Student: The target is a DUF600 family protein from Xanthocytophaga, and the site is a patch of its strands with neighboring loops and part of a helix.

The target sequence is: MDKLEQTILEINTFVRKDLWQDFKILAFEYGSLKIIGSIDLSSNYTIEITFIATSFMEINYTWMTDTSKDMLMLASDEENLYLNAKYQIEEGYTLFKIIPEFFEEQEDFGFFVAAKDISFKTEKVYHFPPKSDTDL

The starting minibinder, 71 residues long, is: MLTFDSDDDLIDFAFKMLFDYLDSNDDDDDEEVELIFSKNGRIRYHVPPANDDDDDDVDDDDDEVTIRLRK

The two are predicted to dock like this:
């Protein structure tokens, strides 16, 4: 199995363990897009996905995910052909597709990110971790 | 609904993207970058084709901000 396909499988496997996942953009830093996901995104996140060296994205800032299906995949050959021609995506970039909830009811094309690589980590991170003052 | 619907969060993200782009890229290539934000929360980032003549999706809707940068 290709490294990218294995990473995508692992991400989807993690996300599908929950009844739902909400996602948002965390940051776009040093040319890399980071998105985060959680059951309770207002307080924490449990997965961080990094699209390394991103050259193109079309995506919502936040979205909901139907975890009964895979939410991340490689773009189809047809989608690659269309988007590469329209946005001049260079060789060496992989086009990833993200499926939000209710995707099938939209005429929308889906969310797309062109990046050189992808990675992820899973751990629970609170947006506002309790600060440890010295013990009383 | 303050958490996901805040215009301030989207605006802060947009400014951070702009600052990081301006600070980090001193390449001398004539690269133009297009960054589009909509009030619906949609973001598009790309290098537009030179002389794109079907770029008339310029329904200048008050809900969308387009930023073009050239270096």
């Amino acid at each position: 199995m290709d490294k990218l396909e294995q990473t995508i499988l692992e991400i989807n496997t993690f996300v599908r363990k929950d009844l739902w996942q909400d996602f948002k953009i965390l940051a776009f830093e040093y040319g890399s897009l980071k998105i985060i996901g959680s059951i309770d995104l207002s307080s924490n996140y449990t997965i961080e996905i990094t699209f390394i060296a991103t050259s193109f994205m079309e995506i919502n800032y936040t979205w909901m995910t139907d975890t009964s299906k895979d939410m991340l995949m490689l773009a189809s050959d047809e989608e690659n052909l269309y988007l590469n021609a329209k946005y001049q995506i260079e060789e060496g970039y992989t086009l990833f597709k993200i499926i939000p909830e209710f995707f099938e009811e939209q005429e929308d094309f889906g969310f797309f990110v062109a990046a050189k690589d992808i990675s992820f980590k899973t751990e629970k991170v609170y947006h506002f971790p309790p600060k440890s003052d010295t013990d009383l | 609904m303050l958490t996901f619907d805040s215009d301030d969060d989207l605006i802060d993200f947009a400014f951070k993207m702009l600052f990081d782009y301006l600070d980090s890229n001193d390449d001398d290539d004539d690269e133009e970058v297009e960054l589009i934000f909509s009030k619906n929360g949609r973001i598009r980032y790309h290098v537009p084709p030179a002389n794109d003549d079907d770029d008339d999706d310029v329904d200048d809707d008050d809900d969308e901000v387009t930023i073009r940068l050239r270096k």

How do they meet?

Tutor: Every structure and outcome here reflects a computed view of the interface, not a laboratory measurement. The binder's second strand pairs with the target, with backbone hydrogen bonds from G41, I43 and Y45 to target Y61, I59 and M57. Its first helix lies over target I25, A27, F28 and Y61.

Student: Each candidate mutates the best design so far. Does the binder pair L10R and R42K raise, lower or preserve predicted binding?

Tutor: It lowers it. Binder L10 rests against target Y61, while R42 lies along target E58, I59 and F111 and forms a salt bridge with D108. The candidate cannot be placed reliably, so a bulky charge at 10 and lysine's shorter reach at 42 are both only suspects. The starting design stays.

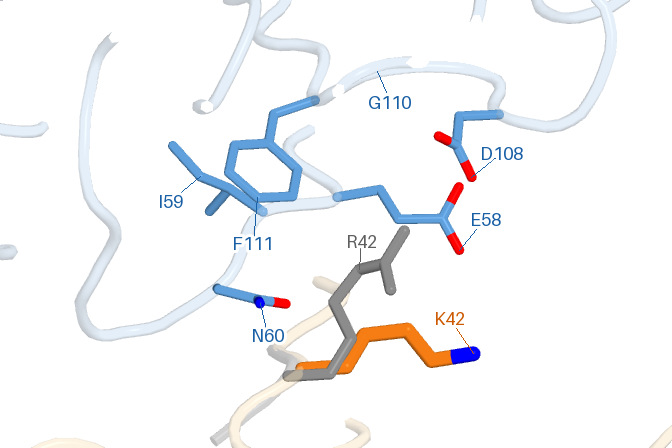
R42K is shown near target E58, D108 and F111, with the old side chain gray, the new one orange and target residues blue. The close-ups each come from a single predicted structure, whose polar contacts are dashed; the text follows the consensus of the predictions, so the two can differ.

Student: Can you tell me whether L10T with P49K improves or worsens modelled binding?

Tutor: Neither; it looks neutral, and neither mutation is kept. Threonine still meets target Y61, suggesting that a full leucine is unnecessary there. On the second strand, K49 keeps proline's contact with target Q88 and also reaches K86, without evident benefit.

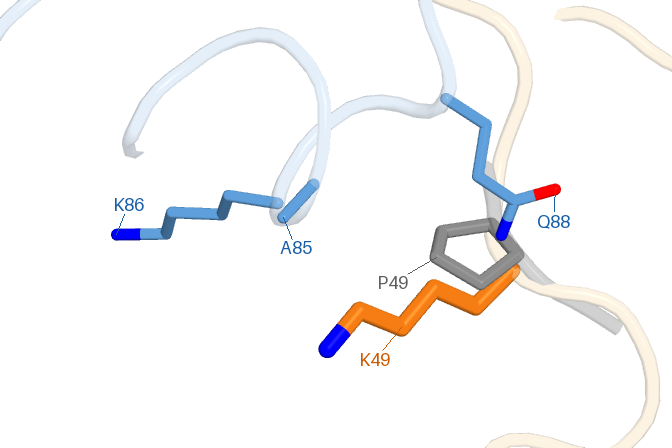
P49K is shown beside target A85, K86 and Q88.

Student: Would F13W, M17I and R44F likely compromise the binder's hold?

Tutor: Yes, the predicted hold weakens, so they are left out. Binder F13 covers target I25, A27, F28 and Y61, M17 touches target F28, and R44 pairs with target E58. No dependable arrangement emerges afterward. Tryptophan may crowd the patch, and phenylalanine cannot make a salt bridge, but the effects cannot be separated.

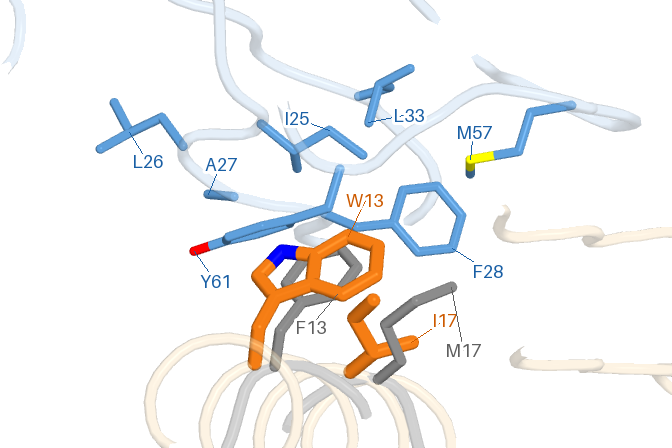
F13W and M17I are shown with target I25, A27, F28, M57 and Y61.

Student: I'm tempted to drop the candidate with F4Y, D20Q and P49L. Would that mean missing a better binder?

Tutor: No, it is predicted to bind about the same. In the helix, Q20 sits more closely against target E29, but binder K16 loses its salt bridge to that residue. Position 4 gives up a glancing touch on target K24, and L49 meets target Q88 as proline does.

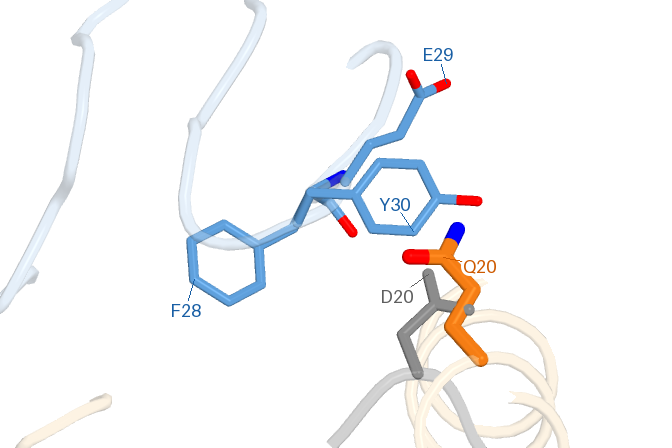
D20Q is shown beside target F28, E29 and Y30.

Student: Tell me plainly whether D20Y with Y45I helps or harms binding.

Tutor: It harms predicted binding and is set aside. Binder D20 only grazes target F28 and E29, whereas Y45 lies against target F28, S55 and M57. The candidate's placement is uncertain, so added bulk at 20 or the changed shape at 45 could be responsible.

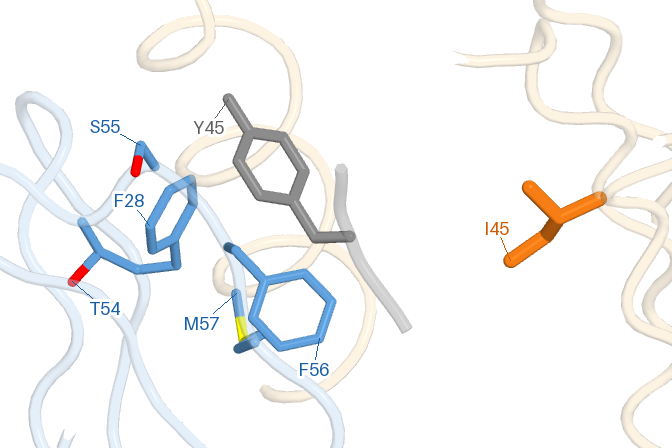
Y45I, laid onto the earlier design's pose, is shown with target F28, S55 and M57.

Student: Do D9A, D20N and V47W raise, lower or preserve binding?

Tutor: They lower it in the prediction and are not kept. All the original contacts are faint: D9 with target Y61, D20 with target F28 and E29, and V47 with target Y87. With no trustworthy new pose, contacts do not explain the decline.

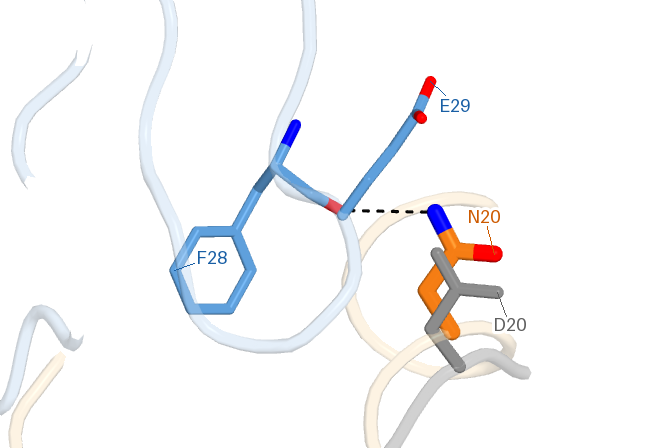
D20N is shown beside target F28 and E29.

Student: Can you tell me whether S24Y, E31R and P48R improve or worsen binding?

Tutor: They improve predicted binding, making this the best design so far. None of the old residues engages the target steadily. Now Y24 on the helix rests on target Y30 and G31, R31 on the first strand forms a salt bridge with target E90, and R48 brushes target Q88. Binder D20 also settles against target F28 and E29 and hydrogen bonds to the Y30 backbone. Together, the ring against the loop and the complementary charge seem to outweigh losing binder K16's salt bridge and P49's contact.

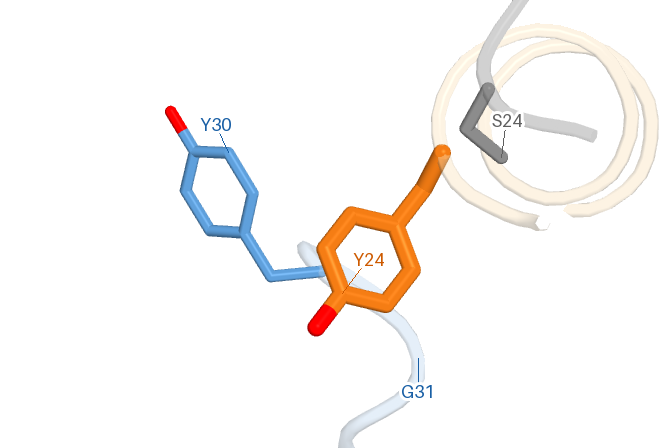
S24Y is shown with target Y30 and G31.

Student: Would L2F with Y45K likely compromise the hold?

Tutor: Yes, the modelled hold loosens, and both are discarded. Binder position 2, in a loop, moves from target H127 to S42. K45 keeps its backbone bond and touches target F28 and M57, but loses target S55, as does binder V47's backbone bond. A charge may suit this oily patch poorly, though L2F could contribute.

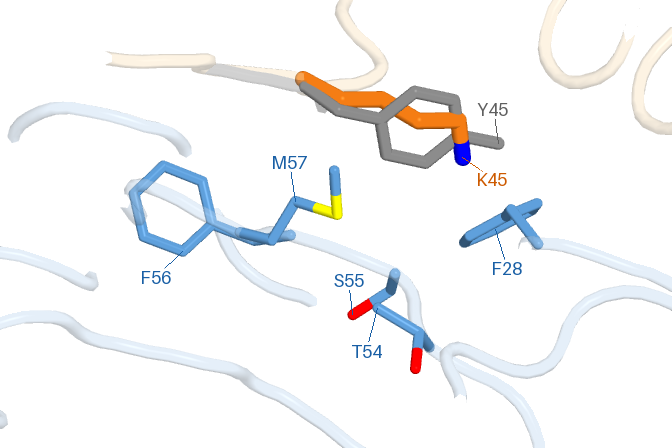
Y45K is shown with target F28, S55 and M57.

Student: Suppose I drop the candidate with L2Q, F4L, D20V and I43H. Would I miss a better binder?

Tutor: No, drop it; predicted binding falls sharply, and no clear pose remains. Valine cannot reproduce binder D20's hydrogen bonds to the target's Y30 and G31 backbone. Histidine makes position 43 more polar where it pairs with target I59 and touches Y61. Either could matter, as could changing L2, which meets target H127, or F4, which has no stable contact.

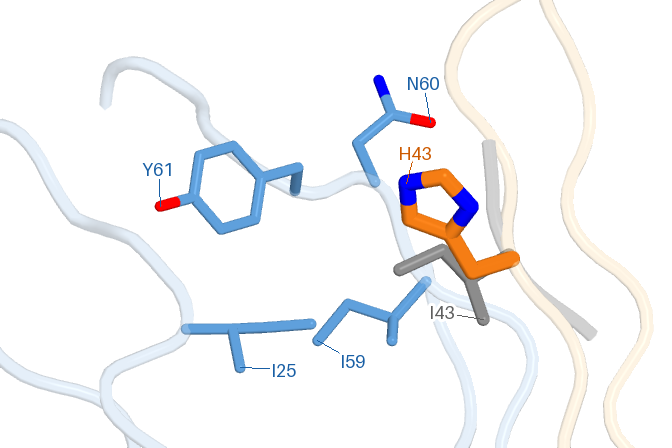
I43H is shown with target I25, I59, N60 and Y61.

Student: Plainly, do L2E, F4P and Y45V help or harm?

Tutor: Neither, really; computed binding is similar, and they are not adopted. Position 2 leaves target H127, and position 4 remains unengaged. V45 keeps the backbone bond and contacts with target F28 and M57, while binder V47 takes over against target S55. Some helix contacts lapse, but a ring at 45 appears dispensable.

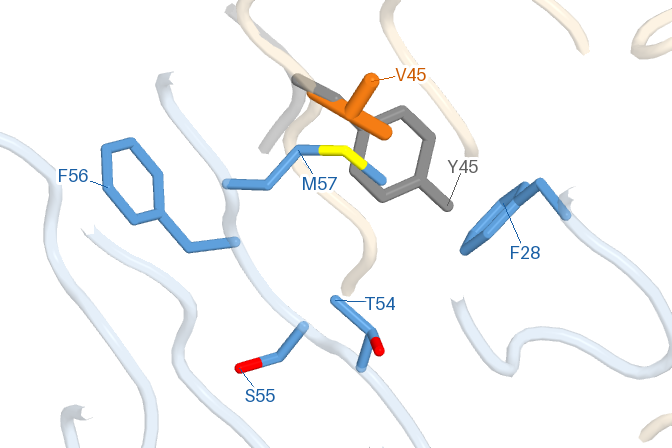
Y45V is shown with target F28, S55 and M57.

Student: Do D9E, L10V, F13A and Y45F raise, lower or preserve binding?

Tutor: They preserve it, as modelled, so the best design so far stands. Binder A13 keeps only target Y61, losing I25, A27 and F28. Binder E9 and V10 still meet that tyrosine, and E9 adds a salt bridge to target K24, which may compensate. F45 retains all of tyrosine's contacts, suggesting that the hydroxyl adds little.

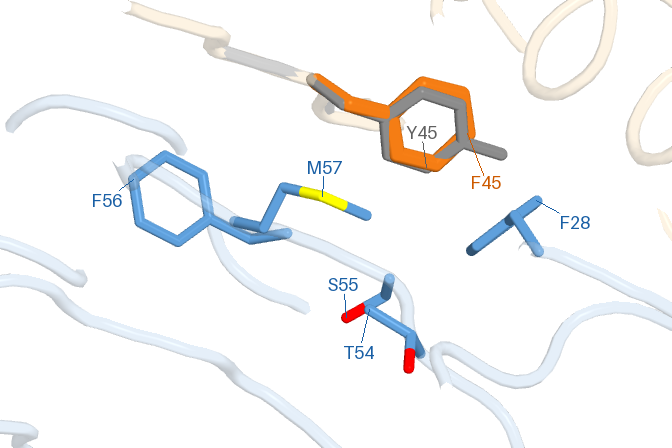
Y45F is shown with target F28, S55 and M57.

Student: Does F13L with H46N improve or worsen binding?

Tutor: It improves predicted binding, and both carry forward. Binder L13 keeps target I25 and Y61 while releasing A27 and F28. N46 still touches target F56 and trades histidine's packing against target Y87 for a hydrogen bond to its backbone. That bond, or an easier fit for leucine, may explain the gain.

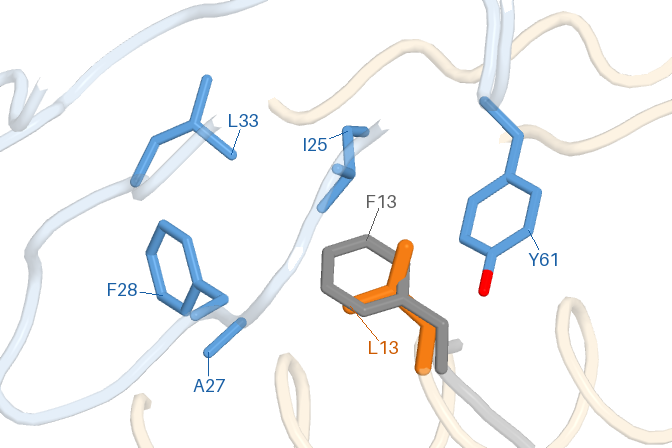
F13L is shown among target I25, A27, F28 and Y61.

Student: Would L13Y with M17N likely compromise the hold?

Tutor: Yes, it is expected to weaken, so L13 and M17 stay. The binder shifts: Y13 keeps target Y61 but loses I25, N17 gives up methionine's contacts with target F28 and M57, and D20 loses its bond to target Y30. A short polar side chain probably covers this hydrophobic surface poorly, although the larger ring could also displace the helix.

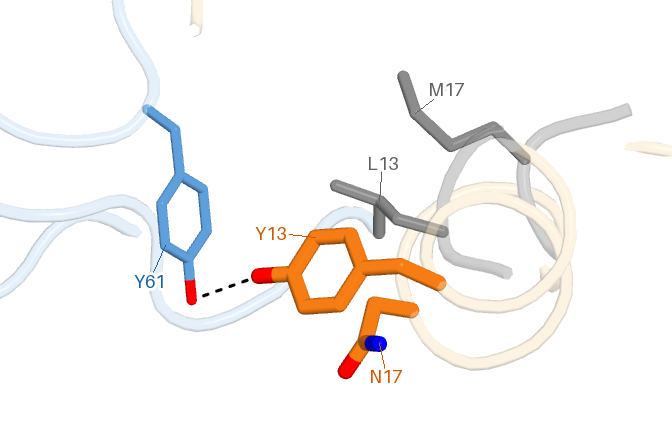
L13Y and M17N are shown with target Y61, the old binder laid onto the new pose.

Student: I'm tempted to drop R44S with D57Y. Would I miss a better binder?

Tutor: Yes, keep both; the candidate is predicted to bind better. Binder R44 lies across target F56, E58 and Y87, with a salt bridge to E58. Serine simply hydrogen bonds to that glutamate, and binder N46 now nestles against target Y87, perhaps using the freed room. Y57, on the binder's third strand, makes no lasting contact, but an indirect effect is possible.

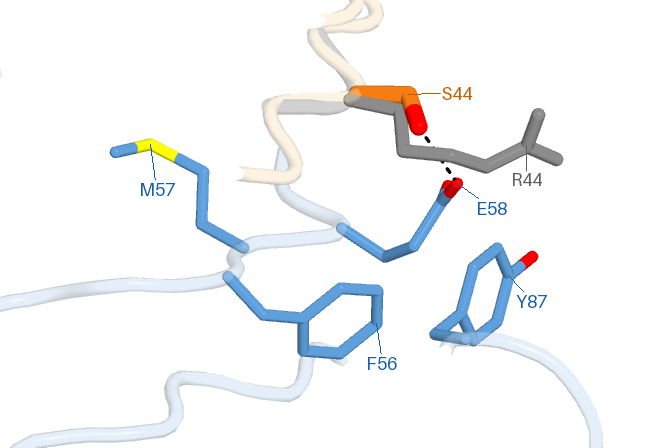
R44S is shown with target F56, E58 and Y87.

Student: Tell me plainly whether S6A, L10A, E32T and N40E help or harm.

Tutor: They help predicted binding, and all are kept. Binder A10 sits against target Y61, which leucine by now only skims, and A6 comes just within reach of it. Small, helix-favoring alanines may allow a closer approach. Binder P49 also gains target E90, while positions 32 and 40 stay out of the interface.

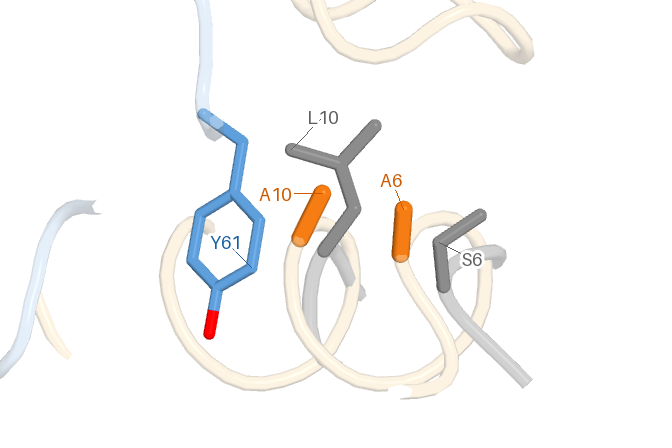
L10A and S6A are shown beside target Y61.

Student: Does F37L with D60Y raise, lower or preserve binding?

Tutor: It raises it in the prediction, and both carry forward. These positions, on the binder's first and third strands, have no consistent target contact before or after, so contacts do not explain the gain.

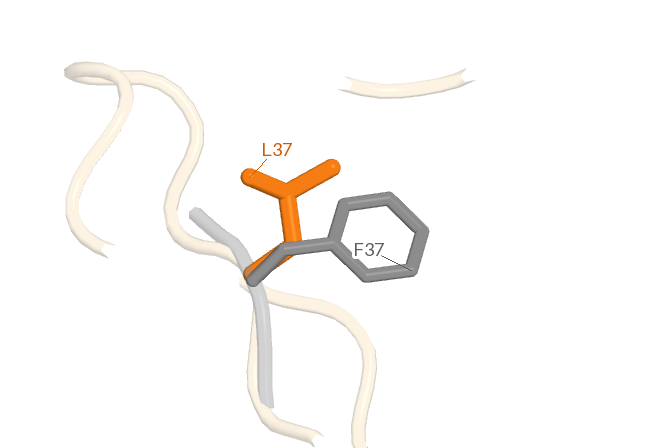
F37L is shown, with no target residue close enough to draw.

Student: Would D9W with M17L likely compromise the hold?

Tutor: Yes, the computed hold weakens, and neither is kept. Binder L17 retains target F28 but loses M57. W9 meets target Y61 as aspartate does, yet binder A10 and L13 lose that tyrosine, and L13 also loses target A27. Tryptophan may crowd out its neighbors, and leucine may lack methionine's reach.

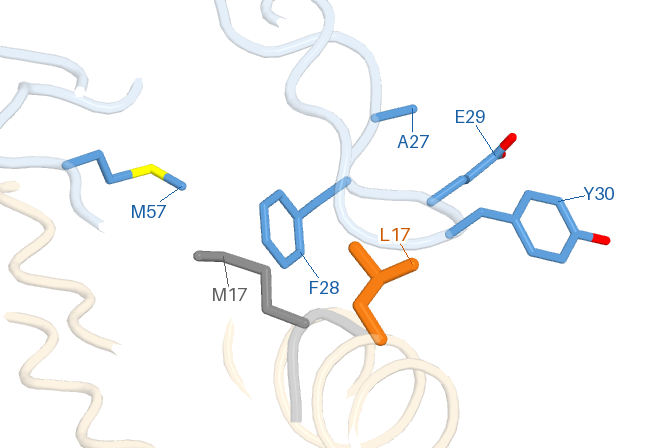
M17L is shown with target A27, F28 and M57.

Student: Can you tell me whether M1Q, Y21F and D61T loosen the hold?

Tutor: That is unlikely; the predicted hold tightens, and they are kept. Binder positions 1 and 61 lie in loops and 21 in the helix, none engaging the target steadily in either form. Binder I43 even loses its contact with target Y61, so the interface offers no explanation.

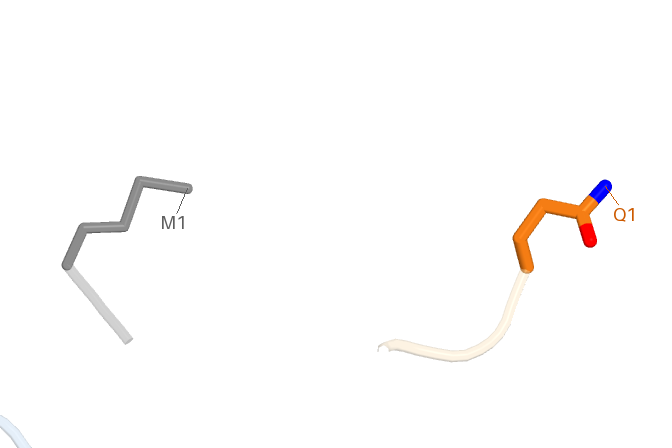
M1Q is shown with the old binder laid onto the new pose and no target residue near enough to draw.

Student: Which design is best overall?

Tutor: That last candidate, which has a confidently modelled interface and is predicted to bind far better than the start.

Its sequence is: QLTFDADDDAIDLAFKMLFDFLDYNDDDDDRTVELILSKEGRISYNVRPANDDDDDYVDYTDDEVTIRLRK

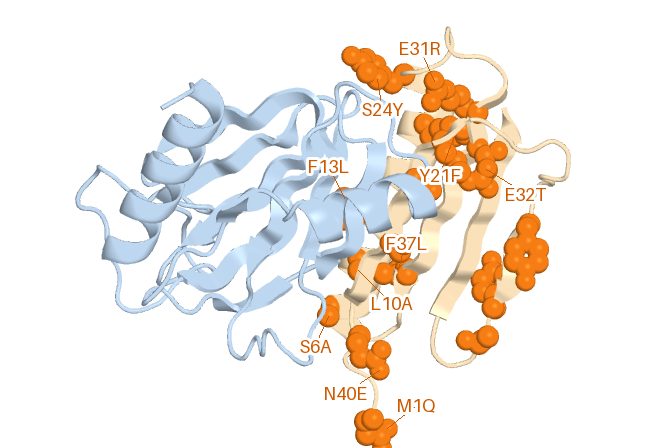
The whole final complex is shown with the target pale blue, the binder pale orange and side chains that differ from the start as orange spheres.

Student: What does this target want from a binder?

Tutor: The predictions favor a strand whose G41, I43, Y45 and V47 pair with the backbone of target Y61, I59, M57 and S55. Position 45 suits a hydrophobic side chain, with phenylalanine and valine tolerated, though the isoleucine candidate fares worse. Between these, they favor polar residues: R42 and a small S44 toward target E58, and N46 toward target Y87.

Along the helix, they favor alanine at 10 against target Y61, leucine at 13 over target I25 and A27, and methionine at 17 spanning target F28 and M57. Binder D20 supplies hydrogen bonds and Y24 a ring for the target's Y30 and G31 loop, while binder R31 complements target E90.

They disfavor candidates with tryptophan at 9, tryptophan or tyrosine at 13, positive charge at 10 or 45, replacements for M17, valine or tyrosine at 20, or histidine at 43. Because every mutation arrives with others, each preference remains an inference.